# Mutating an antibody Fv against the PRC barrel of RimM

A lone tryptophan lies in a loop near the N terminus of the PRC barrel domain of ribosome maturation factor RimM from Clavibacter sepedonicus. It marked one edge of the site addressed here by an antibody Fv. All structures and binding effects below were computed, and none was measured.

Target: PDAWYDHQLVGLKVLRDGVEVGTVSLVDHFPAQDLLHVDTPSGTVLVPFVQAIVPSVDVEAGTLVITPPLGL

Starting Fv: VH: QVQLVQSGAEVRKPGASVTVSCKTSGYTLADYDLVWVRQAPGQGLEWMGVINTYSGRTYFAQKFKGRVTLTRDTSTSTVFMELSSLRSDDTAIYYCARGAYFFVGNDVTTTMDFWGQGTLVTVSS VL: DIVMTQSPLSLPVTPGEAASISCRSSQSVVHSNGNSYLDWYLQKPGQSPQLLIYLASRRYTGVPHRFSGSGSGTEFTLKISRVEAEDVGVYYCMQNISDITFGQGTKVEIK

Folding the sequences together gives this model.
């Protein structure tokens, strides 16, 4: 409850493999999970806010990093 | 390898509080949510709530709001569930379970793929 | 809350027989992505629950192929094509489209 507030996450540039892929537009508190809404040129992607998928958040730099989840 | 090991059985009087711990191993605690489910004697499963172990955020079933607290300590890979203002109908086995994410296109669902062994909490006068 | 209703509540079977368990939800558990957010769990005697099926029909890793799930919307079925002794226990359906709720359980026993 004290790592990040929603307002610190909204607006962050989202990086994947060092490449900017989108921007956090919303933090959704869906039952049983926190989801980041990442707006990309091809639409909104839902990203679980857990370390395996979001290994780093740098509020000062205005960025966060995602790693795509492996299937099944 | 993935294991969730819970603290031992507890006996409490009505009005007291109880804390059940869930120590995880075989994975990084912050990589998955932790879900709490209980089962009263001879009854089915009842979801209590969930903690996002990365952010520390929690969500509870309506009937438990105000009485349940979930906290985590990532340095010991442990989650704690405290239930306060105990009543006799809180007698149950309490389970922790790992919330695994599965993706379908741009959407995601969560399942409970690994469970702790359960902790019996008995509330009696 | 979404109410999950299972039938039958008790299901005695002969080893090698097929078994079928129904689960009905009081509201649709279909996500806007088209999938039904419905799991099946087995709790063997004296054990913690274990995941069998997620998204109505997908078998979790290591679950034998004799278990299959089907259904959509509000009506779901778990089938066991040939029941083995190790399959005894209580089966629960669960939805997680909203606050998680479980069915009341179906006890499968060898007769």
């Amino acid at each position: 409850p004290d790592a990040w507030y929603d307002h610190q996450l909204v607006g962050l540039k989202v990086l994947r493999d060092g490449v900017e892929v989108g921007t956090v537009s919303l933090v959704d508190h869906f039952p049983a999970q926190d989801l980041l809404h990442v707006d990309t040129p091809s639409g909104t992607v839902l990203v679980p806010f857990v370390q395996a998928i979001v290994p780093s958040v740098d509020v000062e730099a205005g960025t966060l990093v995602i790693t795509p989840p492996l299937g099944l | 390898q993935v294991q969730l090991v819970q603290s031992g059985a507890e006996v409490r009087k009505p009005g007291a509080s109880v804390t059940v711990s869930c120590k995880t191993s075989g994975y990084t605690l912050a990589d998955y949510d932790l879900v709490w489910v209980r089962q009263a004697p001879g009854q089915g499963l009842e979801w209590m709530g969930v903690i996002n172990t990365y952010s520390g955020r929690t969500y509870f079933a309506q009937k438990f709001k105000g009485r349940v607290t979930l906290t985590r300590d990532t340095s010991t890979s442990t989650v704690f569930m405290e239930l306060s203002s105990l009543r006799s109908d809180d007698t149950a086995i309490y389970y922790c379970a790992r919330g695994a994410y599965f993706f379908v296109g741009n959407d995601v669902t969560t399942t409970m793929d690994f469970w702790g062994q359960g902790t019996l909490v008995t509330v009696s006068s | 809350d979404i109410v999950m209703t299972q039938s039958p509540l008790s299901l005695p079977v002969t080893p090698g027989e097929a078994a079928s368990i129904s689960c009905r939800s009081s509201q649709s558990v279909v996500h806007s992505n088209g999938n039904s957010y419905l799991d099946w769990y087995l709790q063997k005697p004296g054990q913690s629950p274990q995941l069998l099926i997620y998204l109505a029909s997908r078998r979790y890793t290591g679950v034998p192929h004799r278990f299959s799930g089907s259904g959509s919307g509000t009506e779901f079925t778990l089938k066991i094509s040939r029941v083995e002794a190790e399959d005894v226990g209580v089966y629960y359906c669960m939805q997680n489209i909203s606050d998680i709720t479980f069915g009341q359980g179906t006890k499968v026993e060898i007769k």

Numbering is sequential along each chain, and Fv residues are labelled heavy or light. Initially, CDR-H1 met target Q51 and A52, CDR-H2 spanned W4, D34 and F49, and CDR-H3 lay over Q33 and P48. Each step mutated the template, the best design up to that point.

## 1. Heavy G99V and light N96G

Neither heavy G99 (CDR-H3) nor light N96 (CDR-L3) had steady target contact. The pair was predicted to be beneficial and entered the template. The valine grazed target A32, and heavy T109 gained a backbone hydrogen bond to target Q33, although CDR-H2 lost some contacts. Replacing the flexible glycine may have steadied CDR-H3, but neither mutation was tested alone.

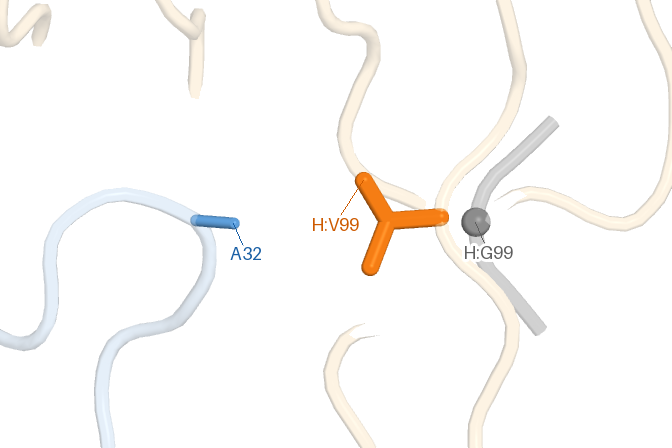
Heavy G99V beside target A32, with the old side chain gray, the new one orange and the target blue. In every panel, a dashed line is a polar contact in that particular model; a bond that most other predictions lack is treated as absent in the text.

## 2. Heavy A30T

Heavy A30 (CDR-H1) packed against target Q51, and their backbones shared a hydrogen bond. The mutant was expected to be a stronger binder and became the template. Threonine kept both contacts and added a hydrogen bond to Q51, so its hydroxyl probably explained the gain.

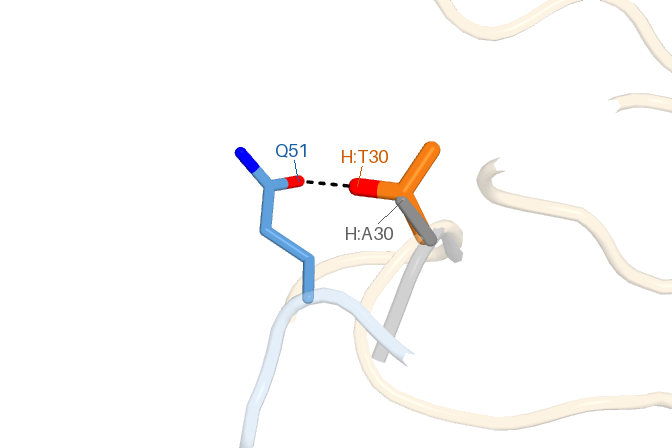
Heavy A30T beside target Q51.

## 3. Heavy D31V and V50L

Heavy D31 (CDR-H1) lay against target A52 and hydrogen-bonded to its backbone, while heavy V50 (CDR-H2) rested on target A32. By the model, this variant was far less likely to bind, and it was discarded. No reliable pose emerged. Valine cannot form the aspartate's side-chain bond, and leucine may have crowded A32.

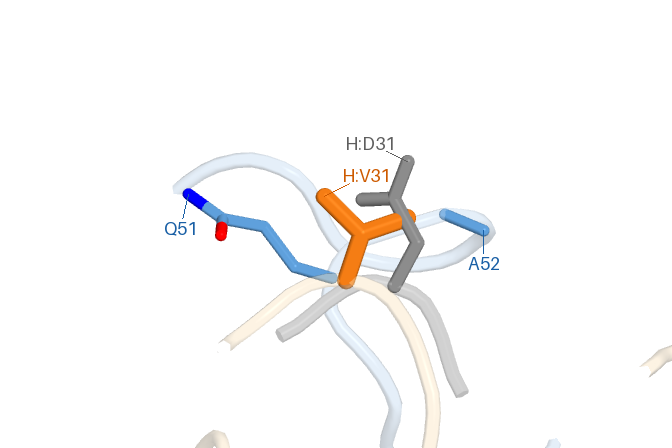
Heavy D31V near target Q51 and A52.

## 4. Heavy G105F and N106M

In CDR-H3, heavy G105 and N106 both brushed target L70, and N106 also brushed V45. The mutations were predicted to be deleterious and were dropped. Methionine reached target L72, but phenylalanine found no steady partner, so the loop may have lost glycine's flexibility for little return.

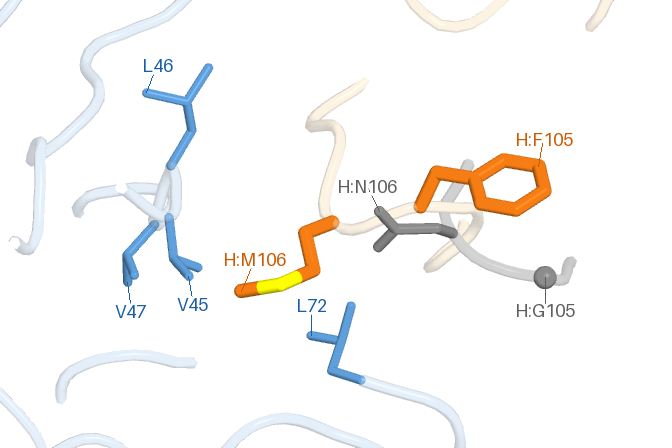
Heavy G105F and N106M near target V45, L46, V47 and L72, with the old binder overlaid on the new pose.

## 5. Light H31F and D99L

Light H31 (CDR-L1) packed against target F30, and light D99 (CDR-L3) skimmed target P31. A weaker binder was expected, and the template stood. Phenylalanine touched target F30, L35 and L46, and leucine settled on P31. The extra hydrophobic contact did not explain the loss, though heavy R57 also changed partners.

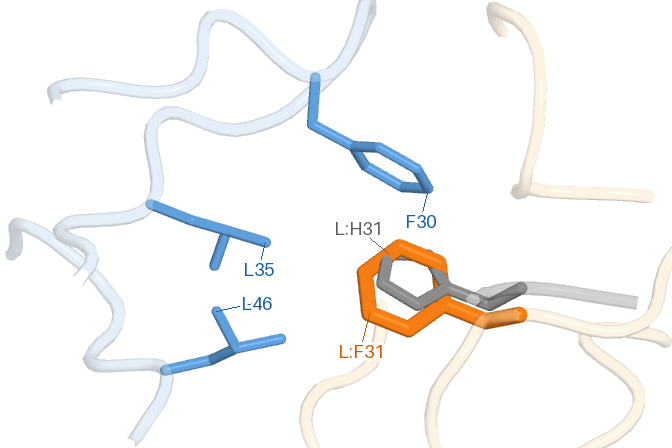
Light H31F with target F30, L35 and L46.

## 6. Heavy Y54W and V99I

Heavy Y54 (CDR-H2) nestled among target W4, F49, V50, Q51 and V54, hydrogen-bonding to the V54 backbone. Heavy V99 grazed target A32 and Q33. The model made this variant less likely to bind, so it was set aside. Isoleucine still only grazed A32. Tryptophan kept most of the packing but lost V54 and its hydrogen bond, suggesting that the pocket suited a ring tipped with a hydroxyl.

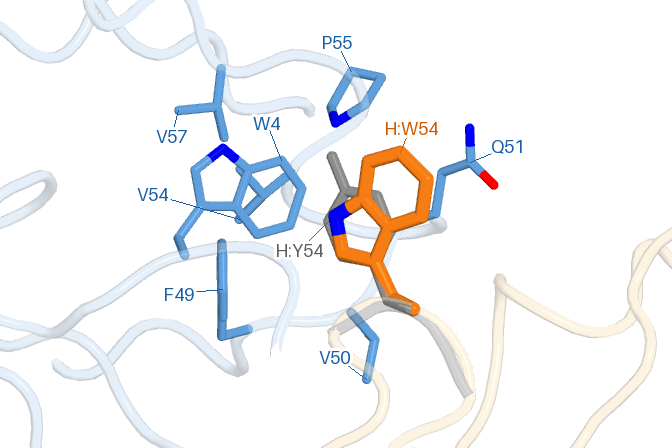
Heavy Y54W among target W4, F49, V50, Q51 and V54.

## 7. Heavy D33P, Y101M and F102D

Heavy D33 (CDR-H1) lightly touched target A32, Q33, D34 and V50. In CDR-H3, heavy Y101 covered target P48, V50, A52 and I53, while heavy F102 had no steady contact. Together the mutations were predicted to be beneficial, and all were kept. Proline packed against target Q33 and V50, methionine retained P48 and V50, and the new aspartate stayed unengaged. Removing an acid near target D34 may have helped, although the contributions could not be separated.

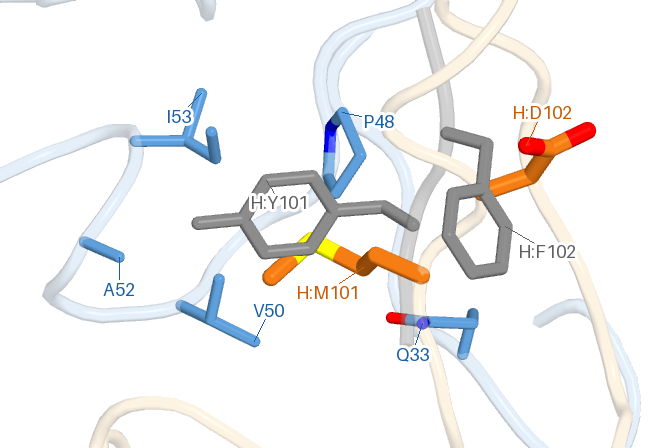
Heavy Y101M and F102D near target Q33, P48, V50, A52 and I53.

## 8. Light V29L and D99T

Light V29 (CDR-L1) made no steady contact, and light D99 skimmed target P31. The predicted effect was neutral, leaving the template unchanged. Each new side chain behaved like its predecessor, consistent with a peripheral position.

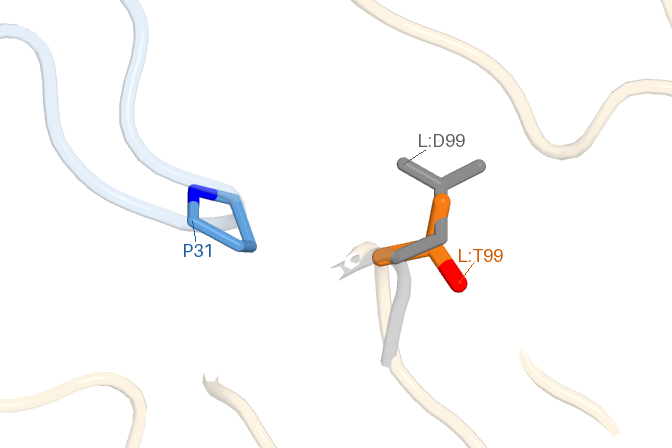
Light D99T beside target P31.

## 9. Heavy Y54G and G56S with light Y37S

Heavy Y54 filled the pocket beside target W4 and F49, heavy G56 (CDR-H2) brushed target P1 and D2, and light Y37 (CDR-L1) leaned on target F30. The variant was expected to be a much weaker binder and was rejected. It could not be placed with confidence, plausibly because two aromatic contacts were removed at once.

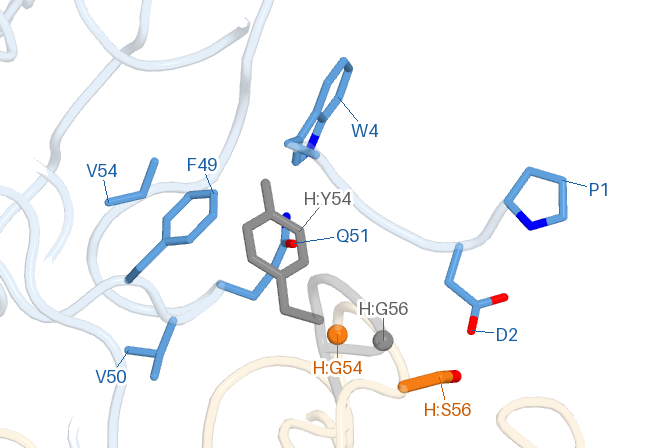
Heavy Y54G and G56S near target P1, D2, W4, F49 and V54.

## 10. Heavy V99P and light G96D

Heavy V99 now packed against target A32, and light G96 lay loosely by target F30 and P31. This pair was predicted to be deleterious and was not retained. Both positions kept their contacts, leaving the cause unclear. Proline may have strained CDR-H3, or aspartate may have been poorly suited to its nonpolar neighbours.

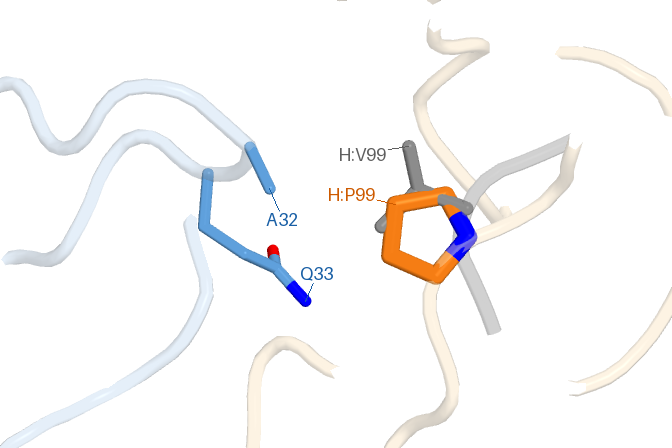
Heavy V99P near target A32 and Q33.

## 11. Heavy P33L with light H31N and I100F

Heavy P33 rested on target Q33 and V50, and light H31 on target F30. Light I100 (CDR-L3) grazed target P31 and A32. Binding became less likely by the model, and the template was kept. Leucine made only glancing contacts, and asparagine lost F30. Phenylalanine reached target A32 while heavy V50 and V99 lost it, as though the ring had displaced them.

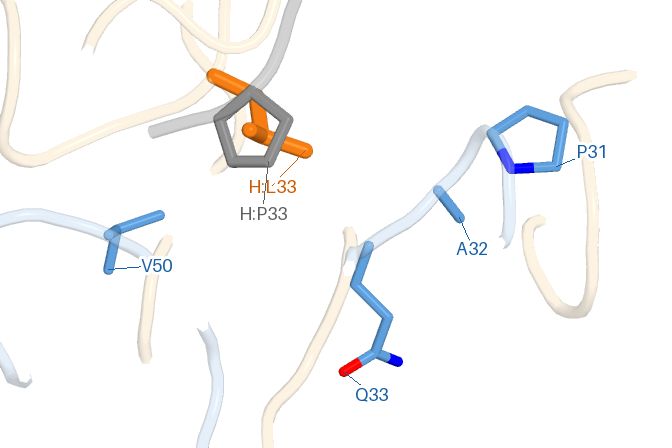
Heavy P33L near target P31, A32, Q33 and V50.

## 12. Heavy D107I and light D99T

Heavy D107 (CDR-H3) had no steady partner, and light D99 still skimmed target P31. The result was expected to be a stronger binder, and both mutations joined the template. Neither added a contact, so the gain had no visible cause. The neutral result with light D99T in step 8 pointed tentatively to heavy D107I, perhaps through removal of negative charge near an acidic target.

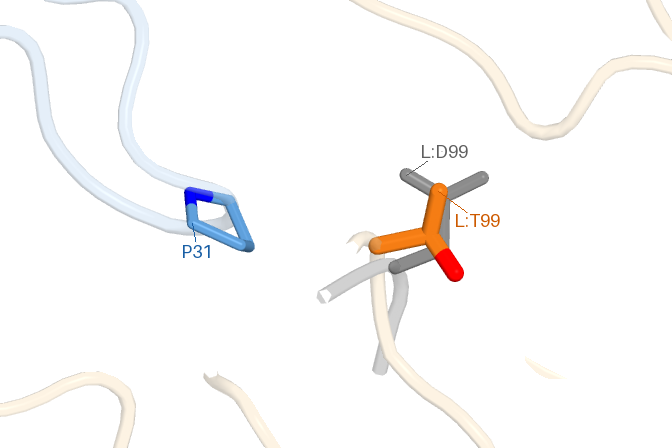
Light D99T next to target P31.

## 13. Light Y37F and I97P

Light Y37 and I97 (CDR-L3) both packed against target F30. The model predicted a strongly deleterious effect, and the pair was abandoned. No dependable pose was found. Since phenylalanine preserves the ring, distortion of CDR-L3 by proline seemed the likelier cause.

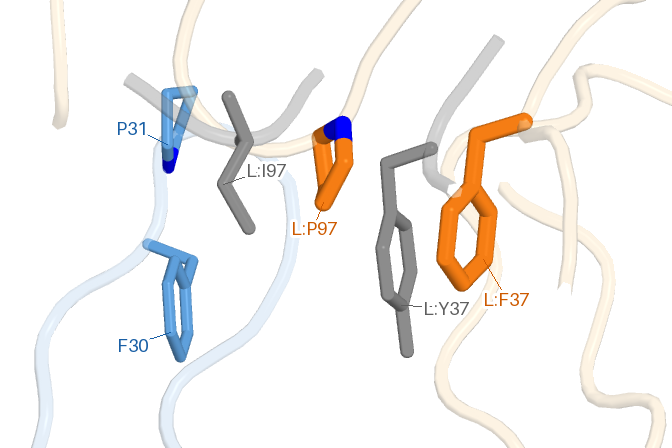
Light Y37F and I97P near target F30 and P31.

## 14. Heavy V50G, F103L and T109G

Heavy V50 touched target A32. In CDR-H3, heavy F103 covered target A52 and I53, and heavy T109 made a backbone hydrogen bond to target Q33. This variant was expected to bind more weakly and went no further. The backbone bond survived, but heavy G50 only grazed A32, and leucine left its patch to brush target L70. The smaller side chains probably surrendered useful packing.

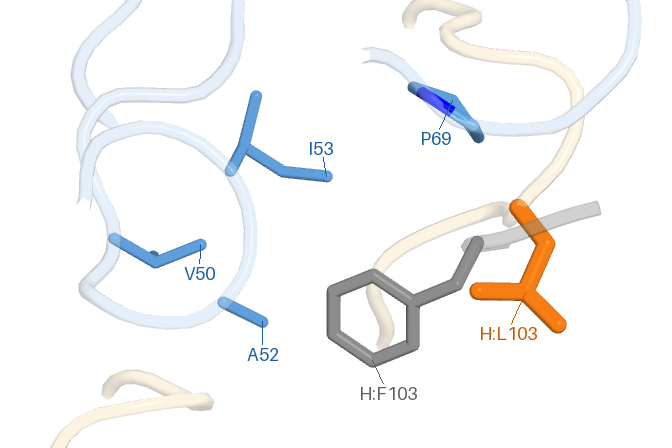
Heavy F103L near target V50, A52, I53 and P69.

## 15. Heavy Y59N and light V29L

Heavy Y59 (CDR-H2) packed against and hydrogen-bonded to target H29 and D34, whereas light V29 had no steady contact. By the model the variant was more likely to bind, and it became the template. Neither new residue engaged the target, but heavy R57 regained packing against target H29. Removing the tyrosine may have given the arginine room, although the lost bonds made the gain hard to explain.

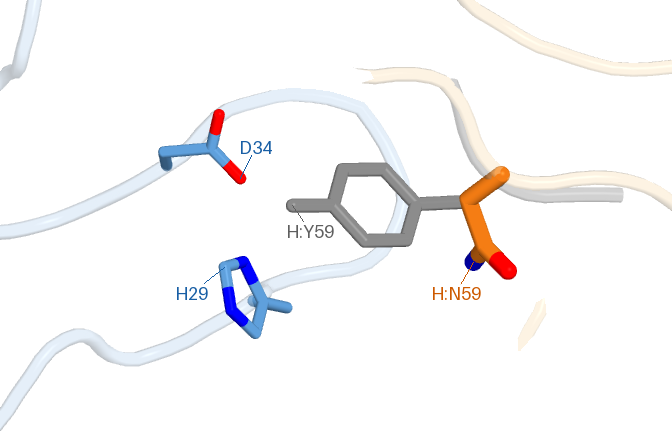
Heavy Y59N near target H29 and D34.

## 16. Heavy T30R and D31S

Heavy T30 held target Q51 through packing and two hydrogen bonds, and heavy D31 packed against target A52 and bonded to its backbone. A much weaker binder was expected, so both mutations were discarded. Arginine lost the side-chain bond to Q51, and serine kept its bond but lost the packing. Heavy S55 also lost target A3 and W4, suggesting that the disturbance had spread to CDR-H2.

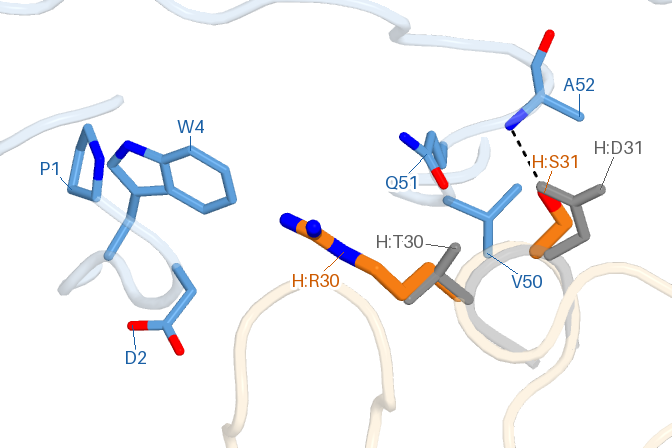
Heavy T30R and D31S near target D2, W4, Q51 and A52.

## 17. Light Y37M

Light Y37 leaned on target F30. Its replacement was predicted to be neutral and was not adopted. Methionine also packed against F30, implying that nonpolar bulk sufficed without a ring or hydroxyl.

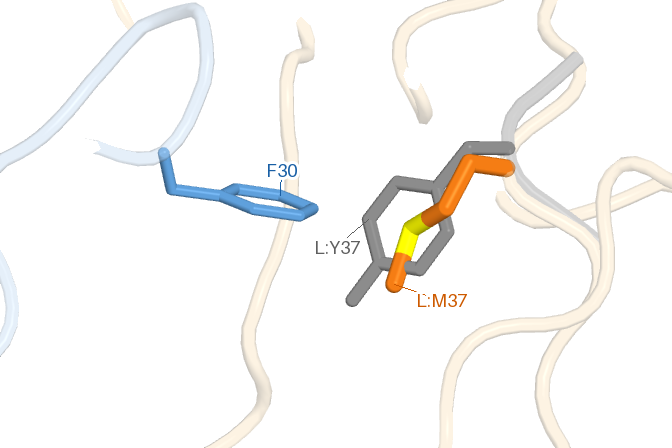
Light Y37M beside target F30.

## What the target favored

The best design was that of step 15, which was expected to be a far stronger binder than the starting Fv and had a confidently modelled interface. It carried heavy A30T, D33P, Y59N, G99V, Y101M, F102D and D107I, with light V29L, N96G and D99T.

Final Fv: VH: QVQLVQSGAEVRKPGASVTVSCKTSGYTLTDYPLVWVRQAPGQGLEWMGVINTYSGRTNFAQKFKGRVTLTRDTSTSTVFMELSSLRSDDTAIYYCARVAMDFVGNIVTTTMDFWGQGTLVTVSS VL: DIVMTQSPLSLPVTPGEAASISCRSSQSLVHSNGNSYLDWYLQKPGQSPQLLIYLASRRYTGVPHRFSGSGSGTEFTLKISRVEAEDVGVYYCMQGISTITFGQGTKVEIK

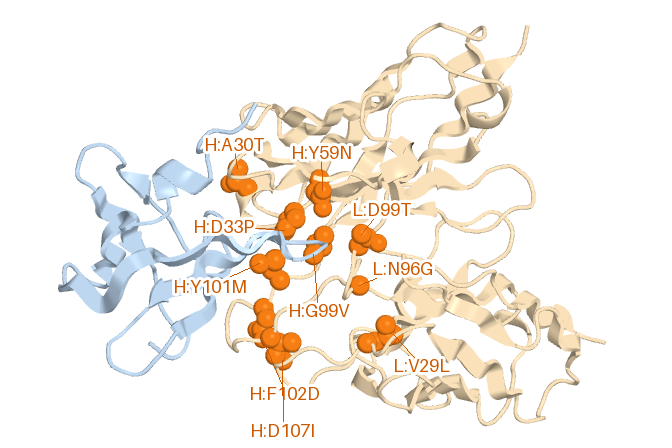
The final complex, with the target pale blue, the binder pale orange and side chains that differ from the start as orange spheres.

The predictions favored an interface carried mainly by the heavy chain. They preferred tyrosine at heavy 54 in the pocket beside target W4 and F49, threonine at heavy 30 for target Q51, and aspartate at heavy 31 for the target A52 backbone. Heavy N52 and R57 supplied polar partners for target D34, though neither was varied.

Nonpolar side chains completed the favored surface: valines at heavy 50 and 99 against target A32, methionine at heavy 101 over P48, and phenylalanine at heavy 103 over A52 and I53. Target F30 was met by histidine at light 31 and tyrosine or methionine at light 37.

Most of these preferences were inferred from combined mutations. With that caution, the predictions argued against changing heavy T30, D31 or Y54, crowding target A32, placing proline at heavy 99 or light 97, and adding hydrophobic bulk merely to gain contacts.